Design review of a minibinder against a Pseudomonas DUF2442 domain-containing protein

The binder covered three adjoining parts of its target, a DUF2442 domain-containing protein from Pseudomonas: a helix lined with leucines and alanines, a basic N-terminal loop, and a strand region with a short helix beside it. All structures and changes in binding described here came from computation rather than experiment.

Target sequence: MASMKRPRLQAVQPHPGKRLELAFTNGQRFELDMSDALASHPGLAPLSKGKAFEGVTLGDGGWTVEWPELDIQIGADTLLLDALAQAAARRKHLCSVPEIALTLK

Starting binder, 85 residues: NFTEKQIEQIFELREKVFKEKGGDNPEEFLKKNLNISKEDLEKEIKKLEKQGFSPEDIFFFLMGKYAPEKYDEIFDKMFDEVLNQ

The two are predicted to dock like this:
């Protein structure tokens, strides 16, 4: 069966630049850049202030991450989807060819 | 490994599921299907709305929290559909 089961987090770690390190129980690991999410989602904007972002912890047995002092929670499924999207976009950027832009002159 | 097109398809399926299950009244669907009192569910929805989360994000967050086995089936189906095209 090649289906992708809904993942649970076993660890979350904040890093400089509003990045989250995510470790799932199925062995997958990601780094997620949350800068754009914090800038574009009013409900997450308080996480940009001071050291608030560093307060992240696992919630709901690993089904969420949370910032308890701000009463903010994000589902592990949402984090997985965003991490997959960033990984796919990063692979596309690595395949970009600057020569294409030059040859169009 | 997922392509950007496959990821877009997952997000489109997620929106489709939200519209199919929630219909015109997604809060009513949640009240009938989640393991939580109606009073507590209303409090959670209002909190998430005040924080600026979309109805779709609220729907799936609360499904995952209060009906995890049902959400697991939905989640698996979305990825299977994209991977087995």
């Amino acid at each position: 069966m090649a289906s992708m089961k809904r993942p649970r987090l076993q660890a979350v770690q904040p890093h400089p630049g509003k990045r989250l390190e995510l470790a799932f129980t199925n062995g997958q690991r990601f780094e997620l850049d949350m800068s754009d999410a914090l800038a574009s989602h009013p409900g997450l904007a308080p996480l940009s202030k001071g050291k608030a972002f560093e307060g992240v912890t696992l919630g709901d047995g690993g089904w969420t991450v949370e910032w308890p002092e701000l009463d903010i929670q994000i589902g592990a499924d949402t984090l997985l989807l965003d991490a997959l999207a960033q990984a796919a976009a990063r692979r596309k950027h690595l395949c970009s060819v600057p020569e294409i832009a030059l040859t169009l002159k | 490994n997922f392509t950007e097109k496959q990821i877009e398809q997952i997000f489109e399926l997620r929106e489709k599921v939200f519209k199919e299950k929630g219909g015109d009244n997604p809060e009513e669907f949640l009240k009938k299907n989640l393991n939580i009192s109606k009073e507590d569910l209303e409090k959670e929805i209002k909190k998430l709305e005040k924080q600026g989360f979309s109805p779709e994000d609220i729907f799936f967050f609360l499904m995952g929290k209060y009906a995890p086995e049902k959400y697991d089936e939905i989640f698996d189906k979305m990825f299977d559909e994209v991977l087995n095209q």

Binder F2, I7, F11 and F79 lay against the target helix around L81, L84 and A85. The binder's fifth helix ran along the target's N-terminal loop, including R6, while binder K47, Q51, F53 and F61 covered target G43, L44, D71 and Q73. Each step edited the incumbent, the best binder up to that point.

Step 1 was I10V/K47L. I10, in the first helix, grazed target L81, and K47, in the third, formed a salt bridge with target D71. Predicted binding was greatly reduced, and the variant could not be placed reliably. Leucine cannot pair with a carboxylate, which may have mattered, though the shorter side chain at position 10 could have contributed.

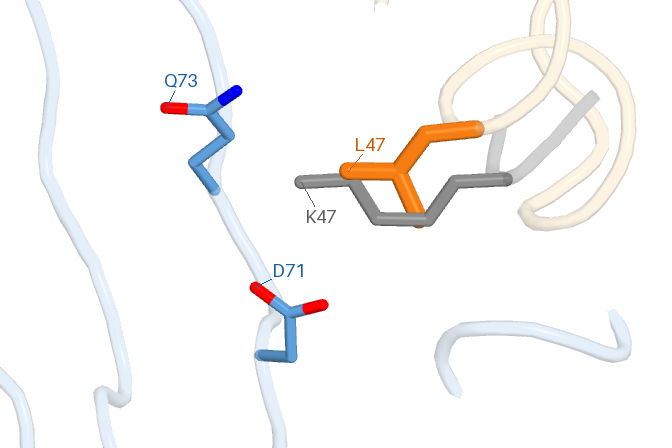
K47L beside target D71 and Q73, with the old side chain gray, the new one orange and target residues blue. The close-ups each come from a single predicted structure, whose polar contacts are dashed; the description keeps to bonds found in a majority of the models.

Step 2 made F61I/P68A/F75Y/D76P. F61, in the fourth helix, rested on target Q73. In the fifth, F75 contacted target K5, R6, P7 and D77, while P68 and D76 brushed the target's N-terminal loop. The edits sharply reduced predicted binding and left no dependable model of the complex. A proline inside the fifth helix could have disrupted it, but its effect was not isolated.

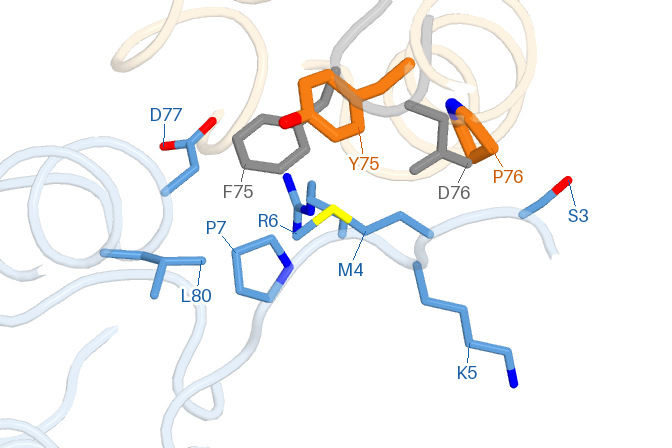
F75Y/D76P with target S3 through P7, D77 and L80.

Step 3 was the single edit I7V, where the first helix met target L84 and A85. Predicted binding improved, and the variant became the incumbent. Valine kept both partners, so the contacts did not explain the gain. Being one carbon smaller may have let it sit more comfortably against the target helix.

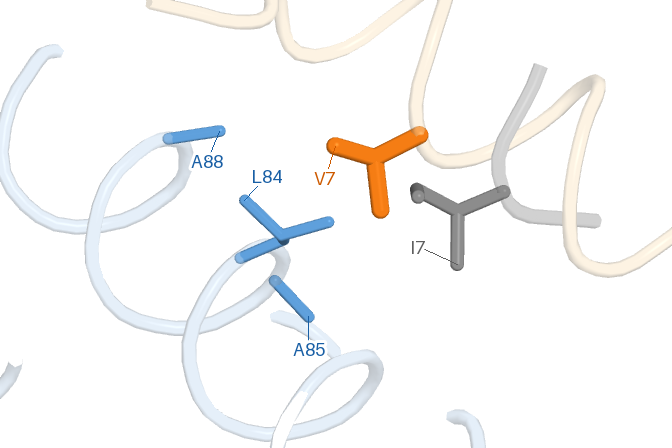
I7V against target L84, A85 and A88.

Step 4 combined T3S/V7I/F11L/I74M. T3 skimmed target A88 and R91, V7 met target L84 and A85, F11 lay on target L81, and I74 had no consistent partner. Predicted binding was much reduced. L11 scarcely reached target L81, and binder F75 and F79 lost target P7 and L84, respectively. Reversing step 3 probably cost something, and the smaller residue at position 11 may have added to it.

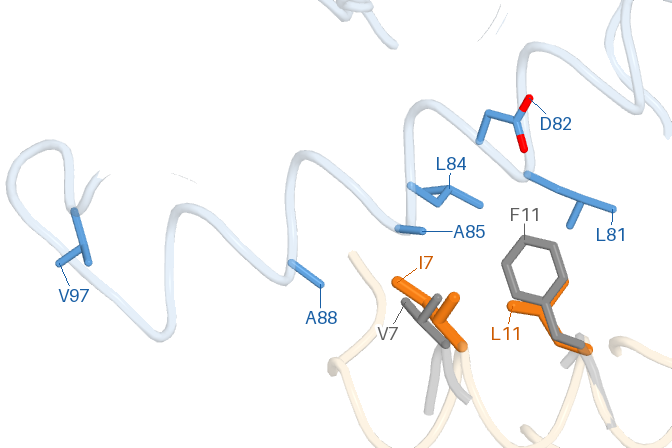
V7I/F11L along target L81, D82, L84 and A85.

Step 5, G52S/G64W, replaced a loop glycine lightly touching target P42 and G43 and a fourth-helix glycine close to target R6. A large reduction in predicted binding followed, with the binder's placement uncertain. Tryptophan may have been too bulky here, or the loop may have needed glycine's backbone freedom.

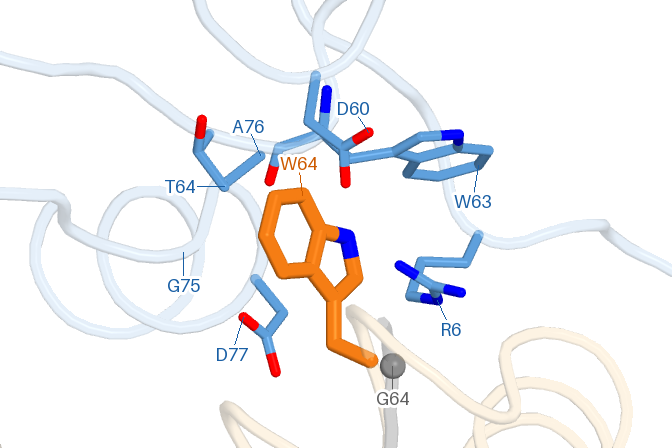
G64W laid onto the earlier design's pose, near target R6, W63, T64 and D77.

Step 6 introduced Q51L/F61Y/G64H/D76H. Q51 hydrogen-bonded to the backbones of target G43 and D71, and F61 now covered target T64, Q73 and G75. G64 and D76 bordered the target's N-terminal loop. Predicted binding was heavily reduced, and no trustworthy arrangement emerged. Losing glutamine's amide and crowding position 64 were both plausible causes.

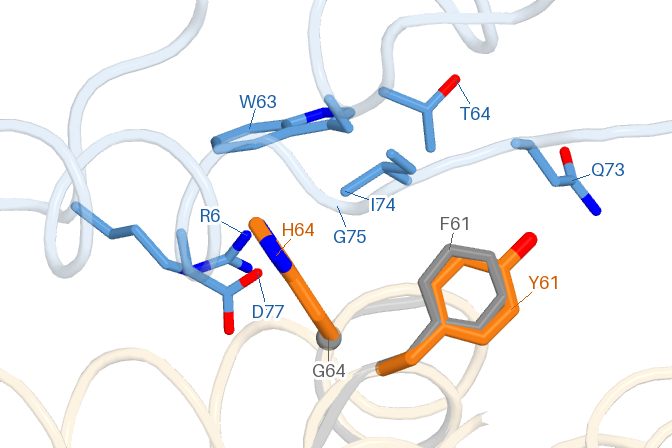
F61Y/G64H laid onto the earlier design's pose, near target R6, T64, Q73 and G75.

Step 7 tested F79Y alone, at a fifth-helix position touching target L81 and L84. The added hydroxyl greatly reduced predicted binding. Y79 contacted target M4 and L81 but no longer L84, suggesting that a polar ring tip was poorly suited to this leucine patch, where it would have nothing to hydrogen-bond with.

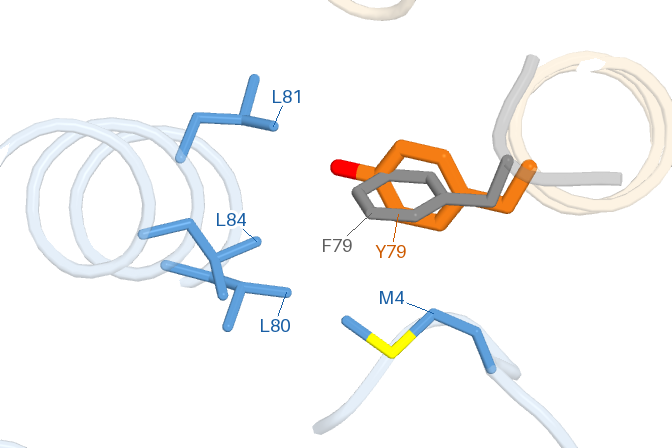
F79Y among target M4, L80, L81 and L84.

Step 8 was F2Y/E49R/G64A/D72R. F2 leaned on target L84 and bonded through its backbone to target R91. E49 had no lasting contact, G64 grazed target R6, and D72 formed a salt bridge with that arginine. Predicted binding was strongly reduced, leaving the new contacts uncertain. Facing one arginine with another was a likely penalty, though any of the other edits could have shared the blame.

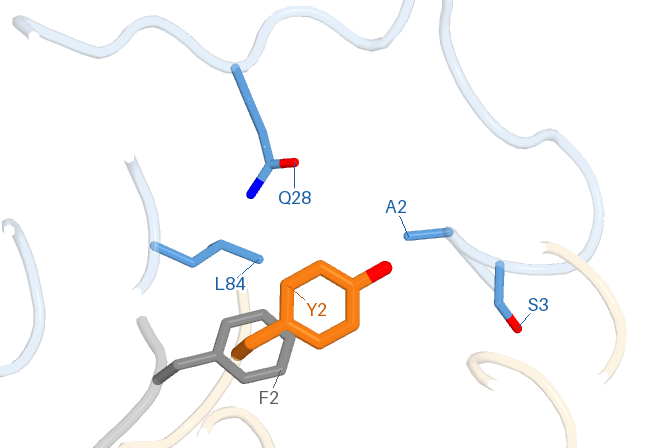
F2Y with target A2, S3, Q28 and L84.

Step 9, F11Y/E49D, altered the ring on target L81 and a third-helix residue outside the interface. Predicted binding was essentially unchanged, so the incumbent stayed. Y11 kept target L81, reached target K105 and hydrogen-bonded to target D82. The new bond may only have repaid the cost of taking those polar groups out of water.

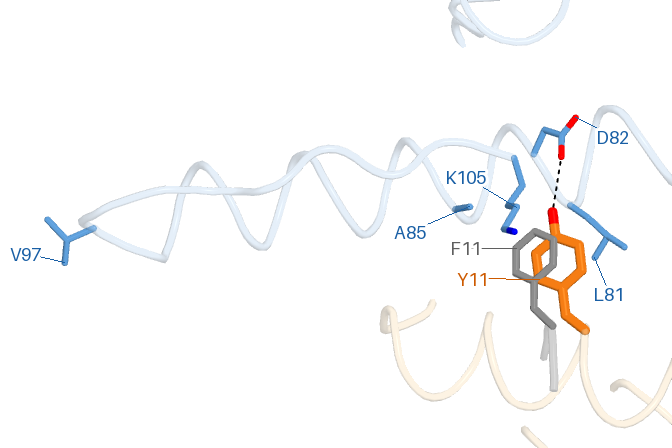
F11Y beside target L81, D82 and K105.

Step 10 made Q51L/F53A/F61R/K65R. Q51 bonded to target G43 and D71, F53 lay on target L44, F61 covered target T64, Q73 and G75, and K65 brushed target D60 and Q73. Together the edits severely reduced predicted binding, and the complex could not be modelled with confidence. Removing two rings and an amide at once probably stripped too much from this side of the interface.

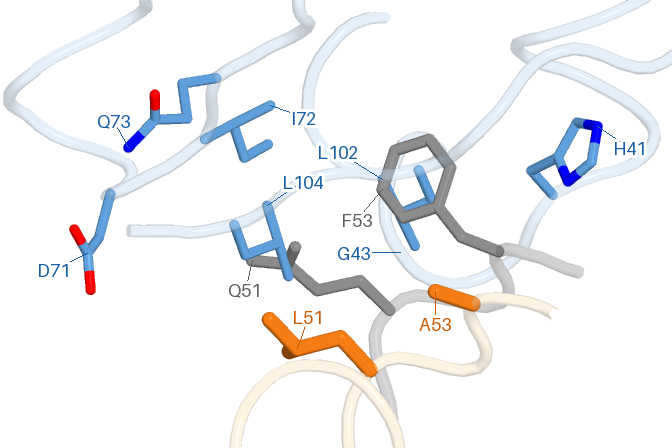
Q51L/F53A near target H41, G43, D71 and Q73.

Step 11 was V7I/F75M, at residues contacting target L84 and A85, and target R6 and P7, respectively. Predicted binding was greatly reduced, with no reliable placement. The starting design had accommodated I7, so suspicion fell more on flexible methionine replacing a flat ring, although that edit was not tested alone.

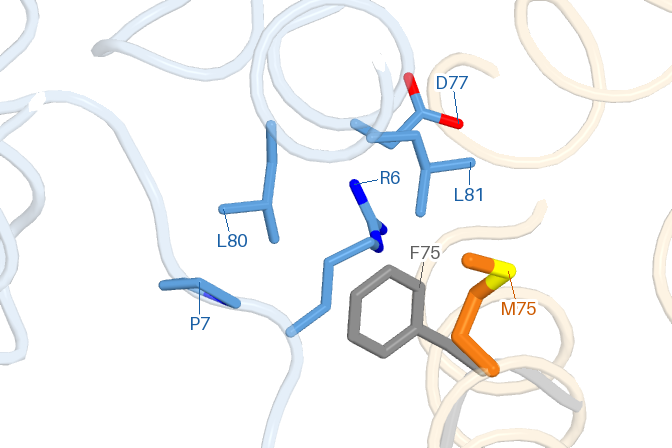
F75M laid onto the earlier design's pose, beside target R6, P7 and D77.

Step 12, F11Y/F75W, changed the ring on target L81 and the ring on target R6 and P7. This improved predicted binding, and both edits entered the incumbent. Y11 hydrogen-bonded to target D82 and the backbones of target L81 and D82. W75 contacted target K5, R6, P7, D77, L80 and L81 and bonded to the backbones of target M4 and K5. Since F11Y had brought no evident gain in step 9, tryptophan was the likelier source, its broad indole spanning the target's loop and helix while offering a hydrogen-bond donor.

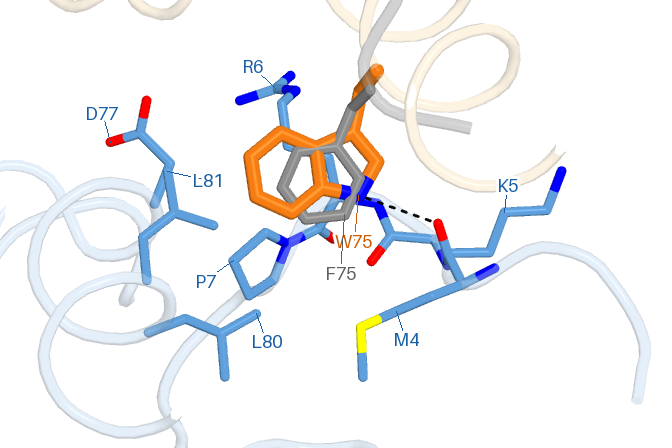
F75W among target M4 through P7, D77, L80 and L81.

Step 13 introduced P68Q/D72Y. Both residues faced target R6, P68 loosely and D72 through a salt bridge. Predicted binding was reduced by a wide margin. Y72 lay against target R6 and W63, and Q68 skimmed both, but the bridge was gone, as was another between binder D76 and target K5. Ring contact apparently could not replace charge pairing along this basic loop, though losing the proline may also have mattered.

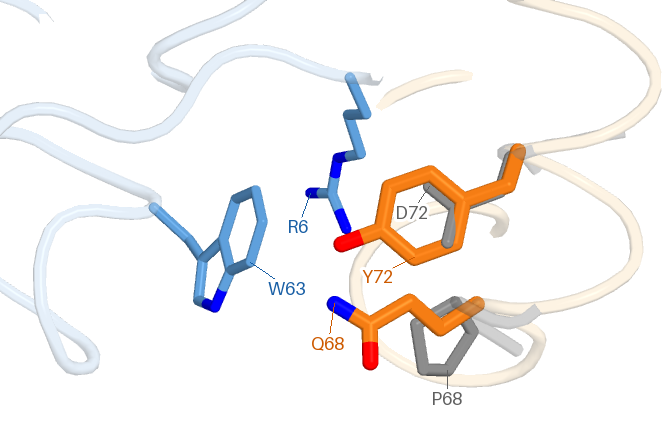
P68Q/D72Y beside target R6 and W63.

Step 14 combined T3S/L48F/F53Y/D76E. T3 grazed target A88 and R91, L48 had no regular partner, loop residue F53 touched target H41 and L44, and D76 paired with target K5. Predicted binding improved, and all four edits were carried forward. Y53 kept target H41 and hydrogen-bonded to the backbone of target Q73. That glutamine also gained a bond from binder K47 and light contact from F48. Binder S3 behaved like threonine, E76 rested against target K5 without the salt bridge, and W75 lost its bond to target M4. Closer engagement of target Q73 may have outweighed the losses, but no single edit could be credited.

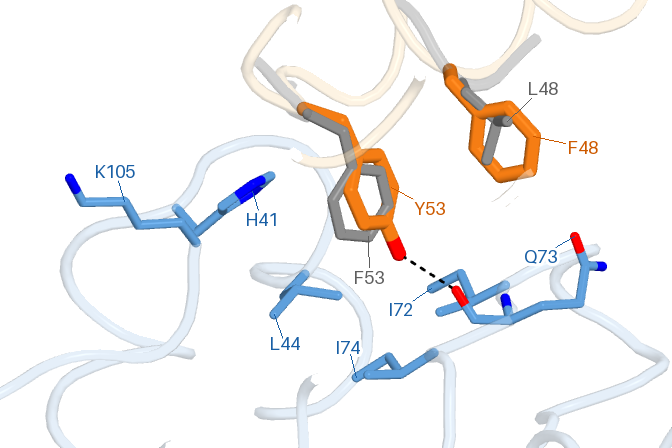
L48F/F53Y near target H41, L44 and Q73.

Step 15, D80N, changed a fifth-helix residue that hydrogen-bonded to target S3. It left predicted binding about the same and was not kept. N80 touched target M4 instead, and binder Y53 lost contact with target H41. Neither the charge nor the original bond seemed essential.

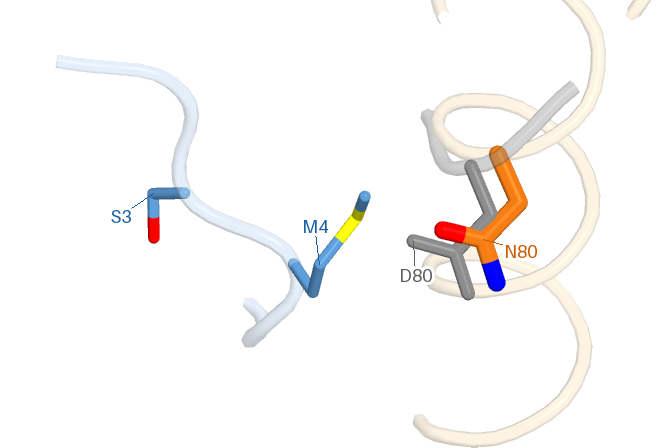
D80N with target S3 and M4.

Step 16 tested Y71W, where the fifth-helix tyrosine lay against target R6 and D77 and hydrogen-bonded to the latter. With predicted binding practically unchanged, the incumbent stood. W71 preserved the contact with target R6 and the bond to target D77, although binder Y53 again lost target H41. Either ring apparently supplied the flat surface and donor suited to this spot.

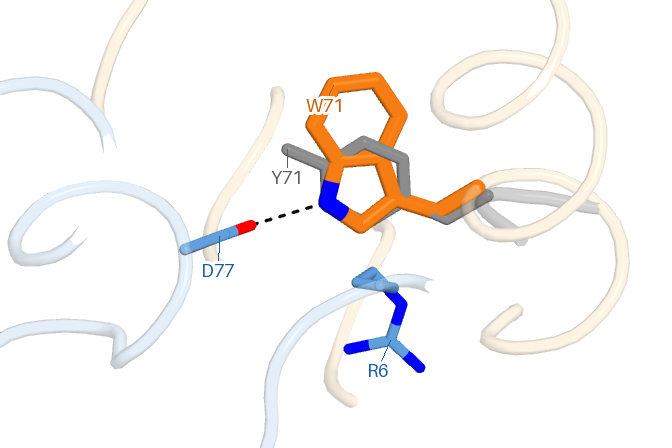
Y71W beside target R6 and D77.

Step 17 was V7A/F48Y/Y53E/F61Y. V7 sat on target L84 and A85, while the three rings surrounded target Q73. Predicted binding was sharply reduced, and the binder shifted. A7 lost target A85, E53 lost the backbone bond to target Q73, and Y61 slipped off that glutamine, although Y48 bonded to it. The binder's N-terminus moved from target R91 to Q28. Alanine may have been too small, but the simultaneous losses obscured the cause.

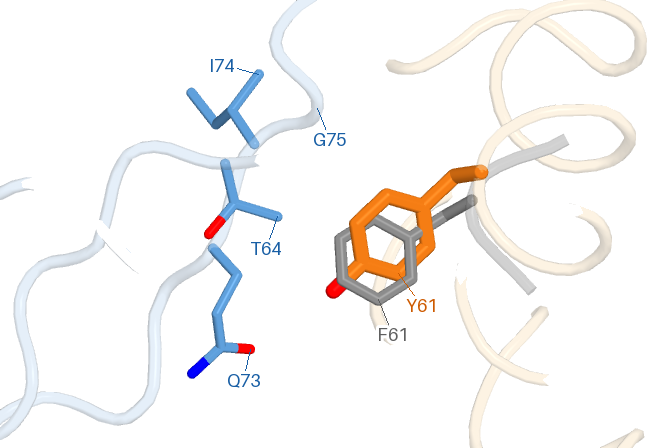
F61Y against target T64, Q73, I74 and G75.

Step 18 made F2L/S3R/K47E/L83G. F2 engaged target L84 and R91, and K47 held target D71 and Q73. Binder S3 skimmed target A88 and R91, and L83 brushed target M1. The result was greatly reduced predicted binding in a different orientation. Binder R3 lay on target L81, while the other edited residues made no persistent contact. Repulsion between E47 and target D71 and loss of the F2 ring were both reasonable explanations.

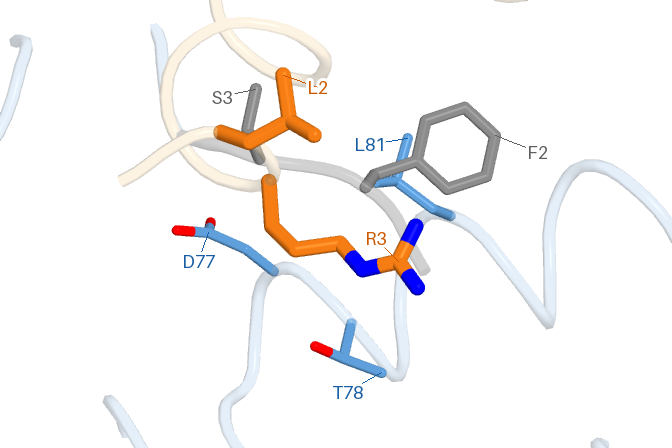
F2L/S3R with the old binder laid onto the new pose, near target D77, T78 and L81.

Step 19 introduced Y11K/P68Q. Y11 covered target L81 and hydrogen-bonded to target L81 and D82, while P68 grazed target R6. Predicted binding was reduced. K11 formed a salt bridge with target D82, but both it and binder I10 lost target L81, and Q68 only brushed target R6 and W63. The charge pair probably did not repay the lost nonpolar contact, though P68Q, also present in step 13, may have contributed.

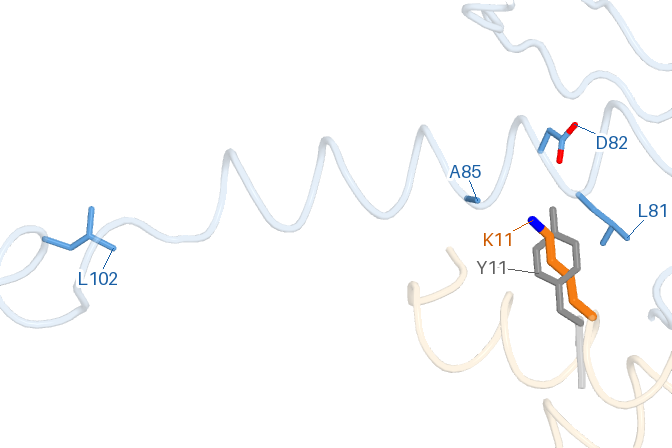
Y11K beside target L81, D82 and A85.

The best design was the incumbent from step 14, which carried T3S/I7V/F11Y/L48F/F53Y/F75W/D76E. Its predicted binding was greatly improved over the start, and its interface was modelled with confidence.

Final binder: NFSEKQVEQIYELREKVFKEKGGDNPEEFLKKNLNISKEDLEKEIKKFEKQGYSPEDIFFFLMGKYAPEKYDEIWEKMFDEVLNQ

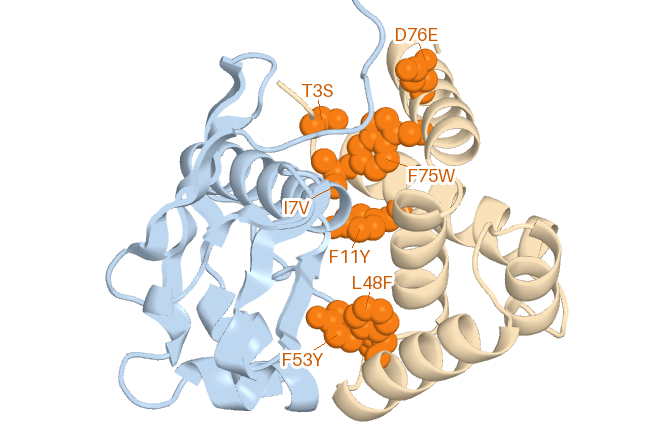
The final complex, with the target pale blue, the binder pale orange and side chains that differ from the start as orange spheres.

Along the target helix, the predictions favored closely fitted, mostly nonpolar binder residues: valine at 7, phenylalanine or tyrosine at 11, and phenylalanine at 79, with F2 retained beside them. At the target's basic loop they favored binder W75, an aromatic donor at 71, and an acid at 72 opposite target R6. Around target D71 and Q73 they favored binder K47, Q51, Y53 and F61, although that evidence came from combined edits. Binder position 80 tolerated a neutral amide.

The clearest thing to avoid was a hydroxyl on binder F79. With less certainty about individual causes, the predictions also disfavored designs that broke the salt bridges at binder positions 47 or 72, enlarged G64, put proline at 76, or traded the interface's aromatic rings for smaller or charged side chains.